# Redesigning a nanobody against Glutaredoxin 4

A tryptophan in a loop of Glutaredoxin 4 marks the site considered here, which also takes in an acidic turn, a short strand and neighbouring helices. All structures and outcomes below are computed predictions, untested by experiment.

Target sequence: MSTTIEKIQRQIAENPILLYMKGSPKLPSCGFSAQAVQALAACGERFAYVDILQNPDIRAELPKYANWPTFPQLWVDGELVGGCDIVIEMYQRGELQQLIKETAAKYKSEEPDAE

Starting nanobody: QVQLVESGGGLVQAGGSLRLSCAASGFNLFIRKMGWYRQAPGKQRELVAAIRFVVNKEYADFVEGRFTISRGNAKNTVYLQMNSLSVEDTAVYYCATLPGKLMKGEKSYWGQGTQVTVSS

Modelled complex:
Amino acid sequence: MSTTIEKIQRQIAENPILLYMKGSPKLPSCGFSAQAVQALAACGERFAYVDILQNPDIRAELPKYANWPTFPQLWVDGELVGGCDIVIEMYQRGELQQLIKETAAKYKSEEPDAE
Amino acid sequence: QVQLVESGGGLVQAGGSLRLSCAASGFNLFIRKMGWYRQAPGKQRELVAAIRFVVNKEYADFVEGRFTISRGNAKNTVYLQMNSLSVEDTAVYYCATLPGKLMKGEKSYWGQGTQVTVSS
């Protein structure tokens, strides 16, 4: 639906690091979502999430929009990074940590407080 | 240090196919936006295709579905599969990094280029 697509587009534009998952970071509802969110959280930067079990419109439309059939889906800089297997592989190689750190640093530099 | 090395170019008859490869050292290709550019004699360098991650691909209009950009899974390599080649595709093809949407001003790195020549 165009309204659901507009919602997805807004979510990925407004959230530099965004995980679509089954459940929440505190209570993942499947093993793939649990592994992905654990790896993402270990990177130590803030991120947003959408629980697709509580958002059935997004669950139905996002796979077609993203050309990616499964959940979880990690989105960074408005672009799909991948699902669980890719997120875990990137974490094991240090790639996820680099991506997440660089993304978080970019958004912090757009604010007036410098750390 | 960062290095990009293209390979796979050569002479091919019109209607044929080539697969270009771009191998990187000194940085990770997967987290960067990467692209293939080309420059024919007397023309300006133009974007052919770009990729970030797995499915975030874009193509110039002149590609018309004939080329596919991709990356190797465990490799630090980006590919350009070129099918249905025509004489107008004759150019030097370059692999390059592109600045990300949120990282404007990021420095671009370029390979040396690989020649593609399409004969009729």

Residues are numbered sequentially along each chain, without an antibody scheme. Each round makes two replacements in the binding loops (CDRs) of the current lead, initially the starting nanobody.

## Round 1: I31T/K101R

The binder's I31, in CDR1, rests on target Q98 and L99, while K101, in CDR3, grazes target D77. The I31T/K101R variant is predicted to bind worse and is dropped. T31 gains a hydrogen bond to target E102, but binder N28 loses target E95 and binder F30 loses target I86, suggesting that CDR1 shifts.

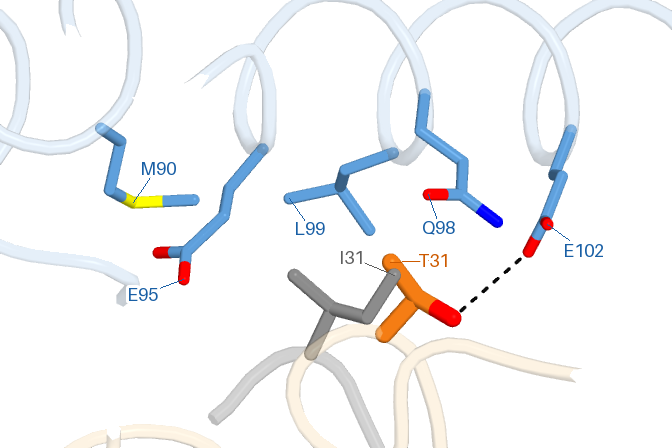
I31T near target Q98, L99 and E102, with the old side chain gray, the new one orange and target residues blue. Only one of the repeated predictions is pictured each time, with dashes for its possible hydrogen bonds; the text counts only contacts that most of the models share.

## Round 2: N28T/G100S

In CDR1, N28 hydrogen-bonds to target E95; in CDR3, G100 has no steady partner. With N28T/G100S, computed binding comes out weaker than for the current lead. No reliable pose emerges to explain why.

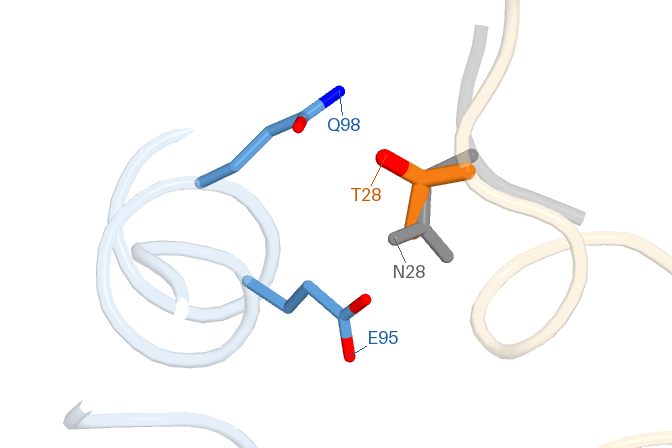
N28T beside target E95 and Q98.

## Round 3: I31T/F53L

The binder's I31 touches target Q98 and L99, and F53, in CDR2, lies against target E79, L80, V81 and L99. Given I31T/F53L, predicted binding drops sharply. The pose is uncertain, but shrinking both side chains may leave hydrophobic surface uncovered.

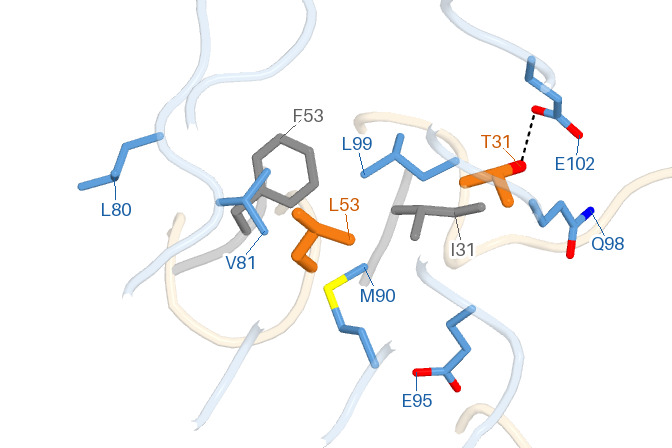
I31T/F53L with target L80, V81, Q98 and L99.

## Round 4: R32G/F53Y

In CDR1, R32 forms a salt bridge with target E102, while binder F53 covers the target strand. With R32G/F53Y in place, modelled binding is much weaker than for the current lead. No dependable pose results, and either the lost charge or the added hydroxyl could be responsible.

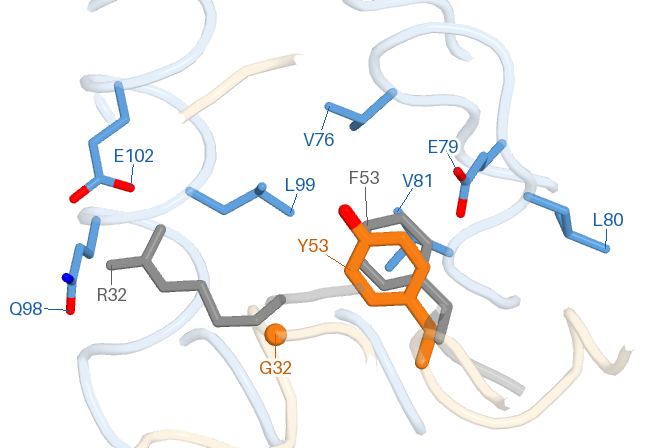
R32G/F53Y with target E79, V81, L99 and E102.

## Round 5: I31L/M103R

The binder's I31 meets target Q98 and L99; M103, in CDR3, leans on target K106. With I31L/M103R, the modelled complex seems more loosely bound. Its geometry is unresolved, though arginine beside lysine could bring repulsion.

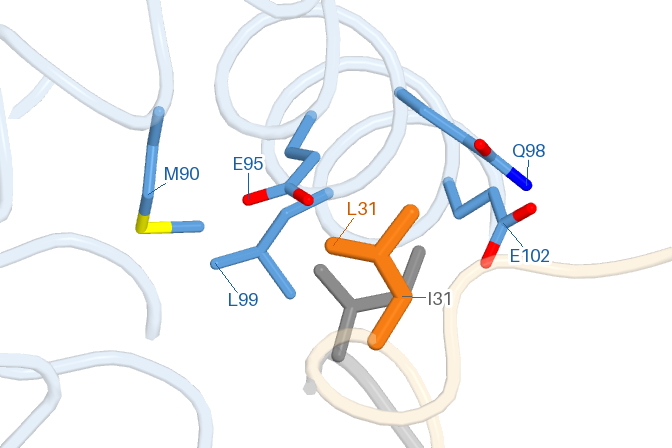
I31L, laid onto the earlier design's pose, near target Q98 and L99.

## Round 6: N28D/F53Y

The binder's N28 hydrogen-bonds to target E95, and its F53 spans the target strand and L99. The N28D/F53Y variant is predicted to bind far worse. Aspartate may repel target E95, but there is no trustworthy pose to confirm this.

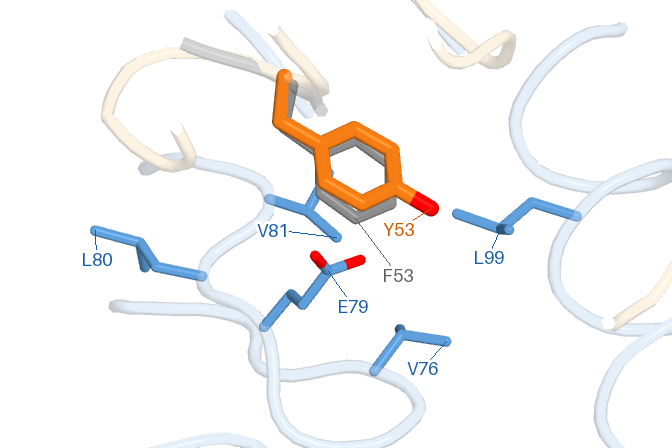
F53Y among target V76, E79, V81 and L99.

## Round 7: K33R/K101R

In CDR1, K33 has no lasting contact, and binder K101 only brushes target D77. With K33R/K101R, predicted binding comes out stronger, and this variant becomes the current lead.

R101 forms a salt bridge with target E79 and a backbone hydrogen bond to target D77, while R33 just reaches E79. Arginine's broad charged group plausibly suits this acidic patch. K101R also appears in the weaker variant of round 1, so its partner seems to matter.

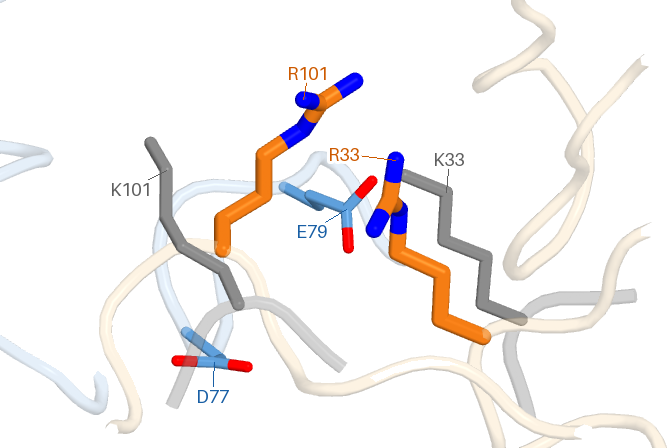
K33R/K101R beside target D77 and E79.

## Round 8: N28T/G105D

The binder's N28 still hydrogen-bonds to target E95, whereas G105, in CDR3, has no regular partner. Given N28T/G105D, computed binding stays about level, and the current lead is kept. T28 touches E95 without the hydrogen bond, which appears dispensable here, and D105 finds no steady contact.

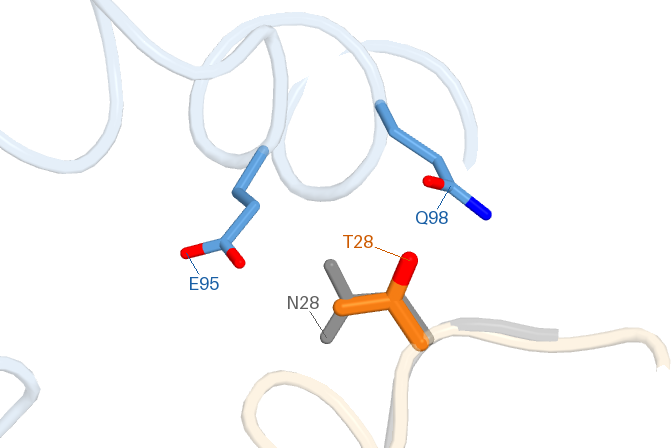
N28T near target E95 and Q98.

## Round 9: L29V/G100S

In CDR1, L29 makes no steady contact, and binder G100 skims target D77. With L29V/G100S in place, predicted binding is stronger, and both replacements are carried forward.

S100 sits against target D77 and hydrogen-bonds to target K106. A small polar side chain may fill space that glycine leaves empty, although V29 could contribute indirectly. The gain comes despite losses elsewhere, including binder R32's salt bridge to target E102.

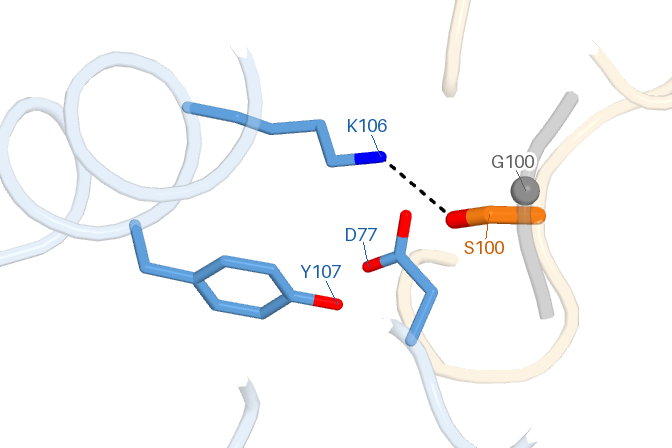
G100S with target D77, K106 and Y107.

## Round 10: N28T/I31T

The binder's N28 now only grazes target E95 and Q98, while its I31 rests on target Q98 and L99. With N28T/I31T, the modelled complex seems more loosely bound. The threonines hydrogen-bond to target Q98 and E102, but binder N56 loses its bond to the target's L80 backbone. New hydrogen bonds apparently need not repay a disturbance elsewhere.

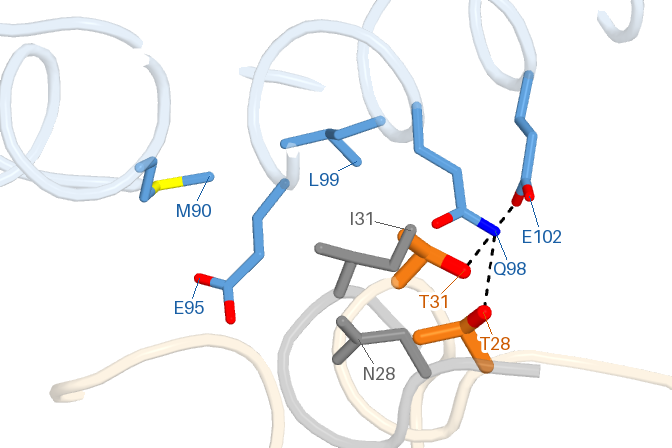
N28T/I31T with target E95, Q98, L99 and E102.

## Round 11: N28R/L102H

The binder's N28 lightly touches target E95 and Q98; L102, in CDR3, nestles among target A13, D77, G78 and Y107. The N28R/L102H variant is predicted to bind far worse. R28 pairs with target E95 but approaches the target's positive R93. H102 hydrogen-bonds to Y107 yet loses A13 and G78, suggesting a poorer fit than leucine's.

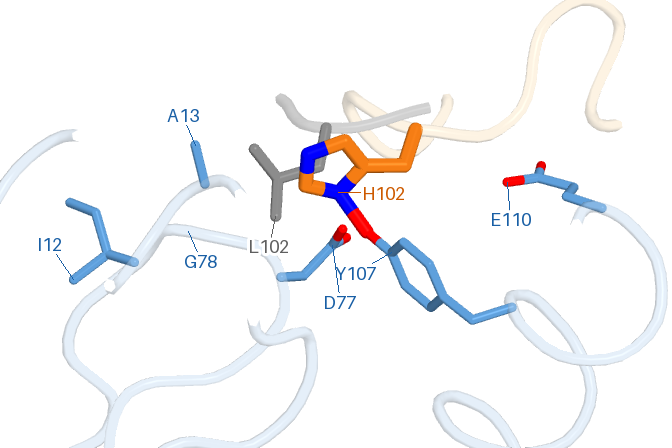
L102H among target A13, D77, G78 and Y107.

## Round 12: V54P/S100F

In CDR2, V54 contacts target I86, while binder S100 touches target D77 and hydrogen-bonds to target K106. With V54P/S100F, computed binding comes out much weaker. P54 has no steady contact, and F100 touches serine's partners without the hydrogen bond. Either loss could matter, as could proline's constraint on the backbone.

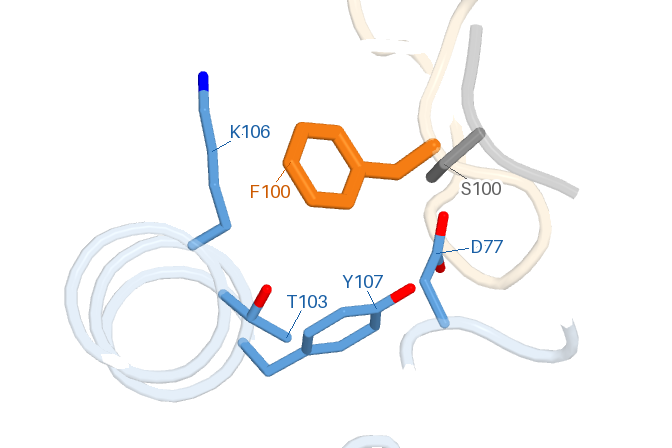
S100F near target D77, K106 and Y107.

## Round 13: F53Y/K57I

The binder's F53 lies against target E79, V81 and L99; K57, also in CDR2, has no steady partner. Given F53Y/K57I, predicted binding rises, making this variant the current lead.

Y53 keeps the ring's contacts, adds target L80 and hydrogen-bonds to the target's V76 backbone, while I57 makes no lasting contact. The hydroxyl is a plausible cause, though it is never tested alone. The losses with F53Y in rounds 4 and 6 may reflect its partners or the earlier background.

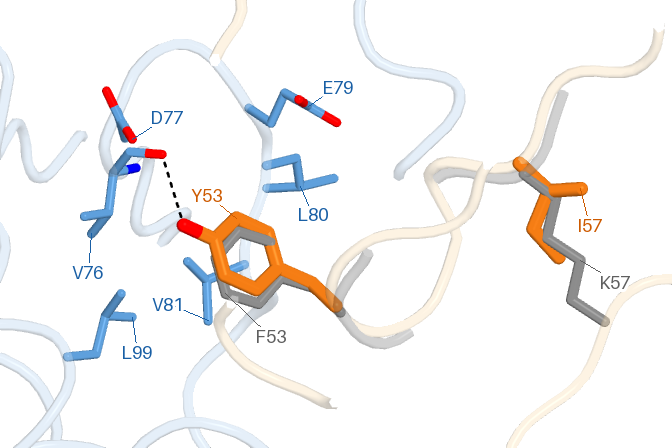
F53Y/K57I with target V76, E79, L80, V81 and L99.

## Round 14: Y53R/K107P

The binder's Y53 covers the target strand and bonds to the target's V76 backbone; K107, in CDR3, has no stable contact. With Y53R/K107P in place, modelled binding is far weaker. The pose is unreliable, but arginine may put charge on a hydrophobic patch, or proline may distort CDR3.

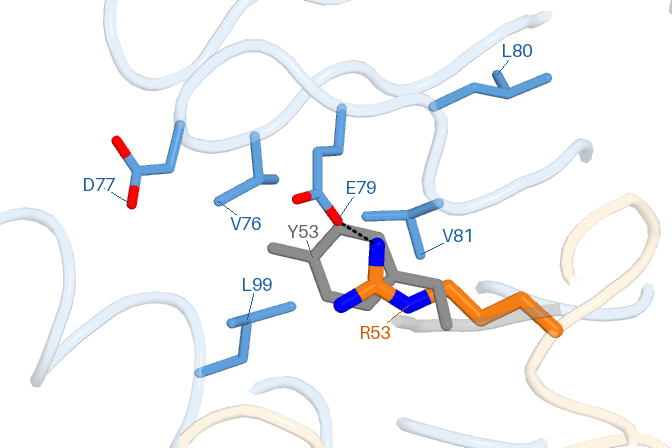
Y53R near target V76, E79, V81 and L99.

## Round 15: R52A/L102D

In CDR2, R52 forms a salt bridge with target D77 and touches target E79; binder L102 contacts target A13, D77, G78 and Y107. With R52A/L102D, the predicted complex seems much more loosely bound. No convincing pose emerges, but removing positive charge and adding negative charge probably both disfavor this acidic turn.

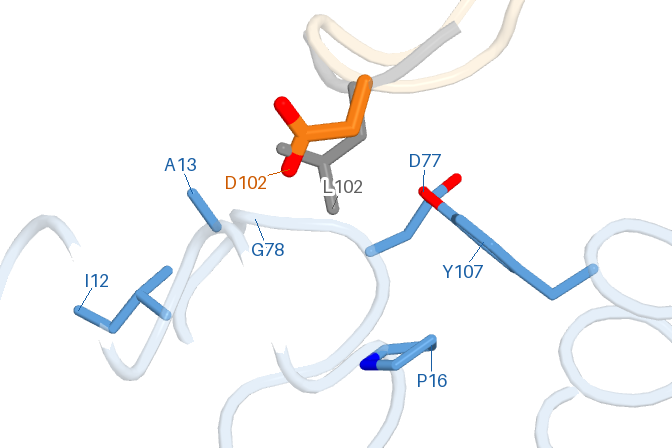
L102D among target A13, D77, G78 and Y107.

## Round 16: F30H/E106T

In CDR1, F30 rests on target M90; in CDR3, E106 forms a salt bridge with target K106, close to target D77. The F30H/E106T variant is predicted to bind far worse. H30 merely brushes target E95, T106 hardly reaches K106, and binder N56 and S100 lose hydrogen bonds. Lost hydrophobic packing and lost charge pairing may both contribute.

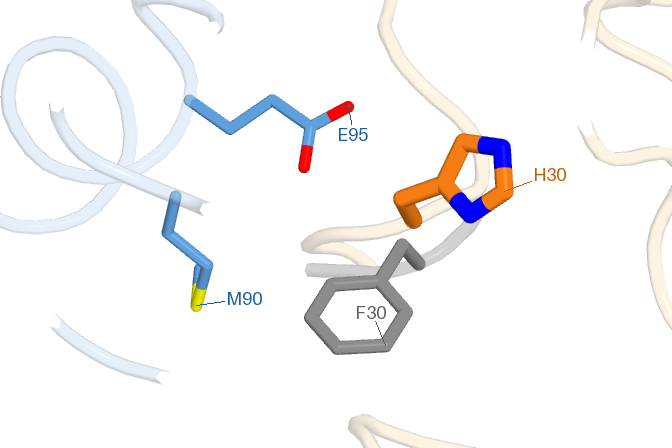
F30H beside target M90 and E95.

## Round 17: N56G/M103R

In CDR2, N56 touches target E79 and bonds to the target's L80 backbone; binder M103 lies on target K106 and Y107. With N56G/M103R, computed binding comes out much weaker. G56 loses both contacts, R103 keeps only K106, and binder R52 loses its salt bridge to target D77, so the disruption seems to spread.

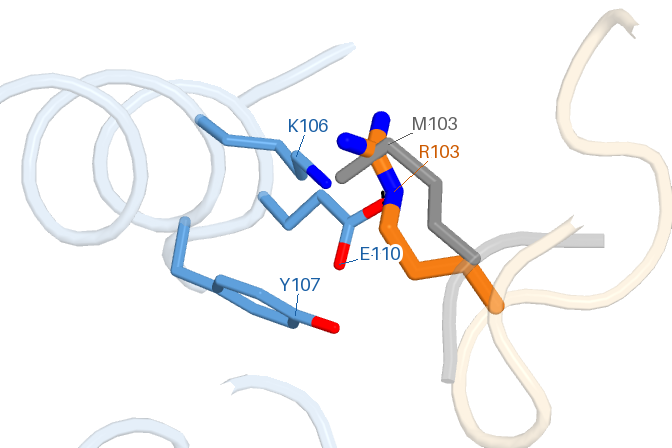
M103R near target K106, Y107 and E110.

## The design with L29V/K33R/F53Y/K57I/G100S/K101R

The best design is that of round 13, which retains the replacements of rounds 7 and 9. It is predicted to bind far better than the start, with a confidently modelled interface.

Final sequence: QVQLVESGGGLVQAGGSLRLSCAASGFNVFIRRMGWYRQAPGKQRELVAAIRYVVNIEYADFVEGRFTISRGNAKNTVYLQMNSLSVEDTAVYYCATLPSRLMKGEKSYWGQGTQVTVSS

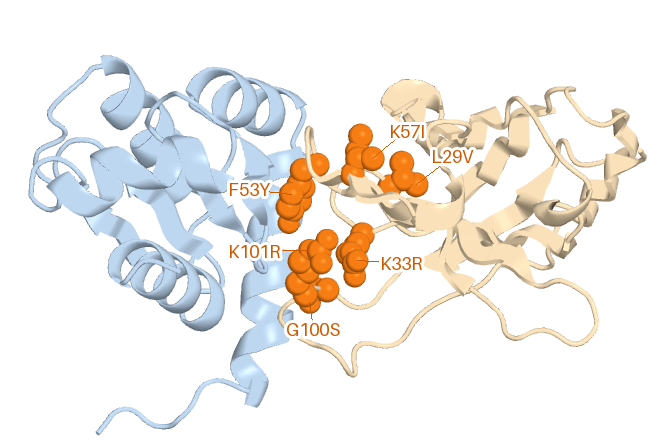
The whole final complex, with the target pale blue, the binder pale orange and side chains that differ from the start as orange spheres.

## What the target wants from a binder

The predictions favor an aromatic ring at binder position 53 over target V81 and L99, with tyrosine also reaching the backbone, and binder N56 bonded to the target strand. They favor arginines at binder positions 52 and 101 facing target D77 and E79, and a small polar residue at 100 and glutamate at 106 to engage target K106. Hydrophobic binder residues complete the interface: F30 on target M90, I31 on target L99, V54 on target I86, and L102 and M103 around target Y107.

Because replacements come in pairs, individual blame is uncertain. Still, the predictions argue against threonine at binder position 31, leucine or arginine at 53, polar or charged residues at 102 and 103, prolines at 54 and 107, and trimming away the side chains at 52 and 56.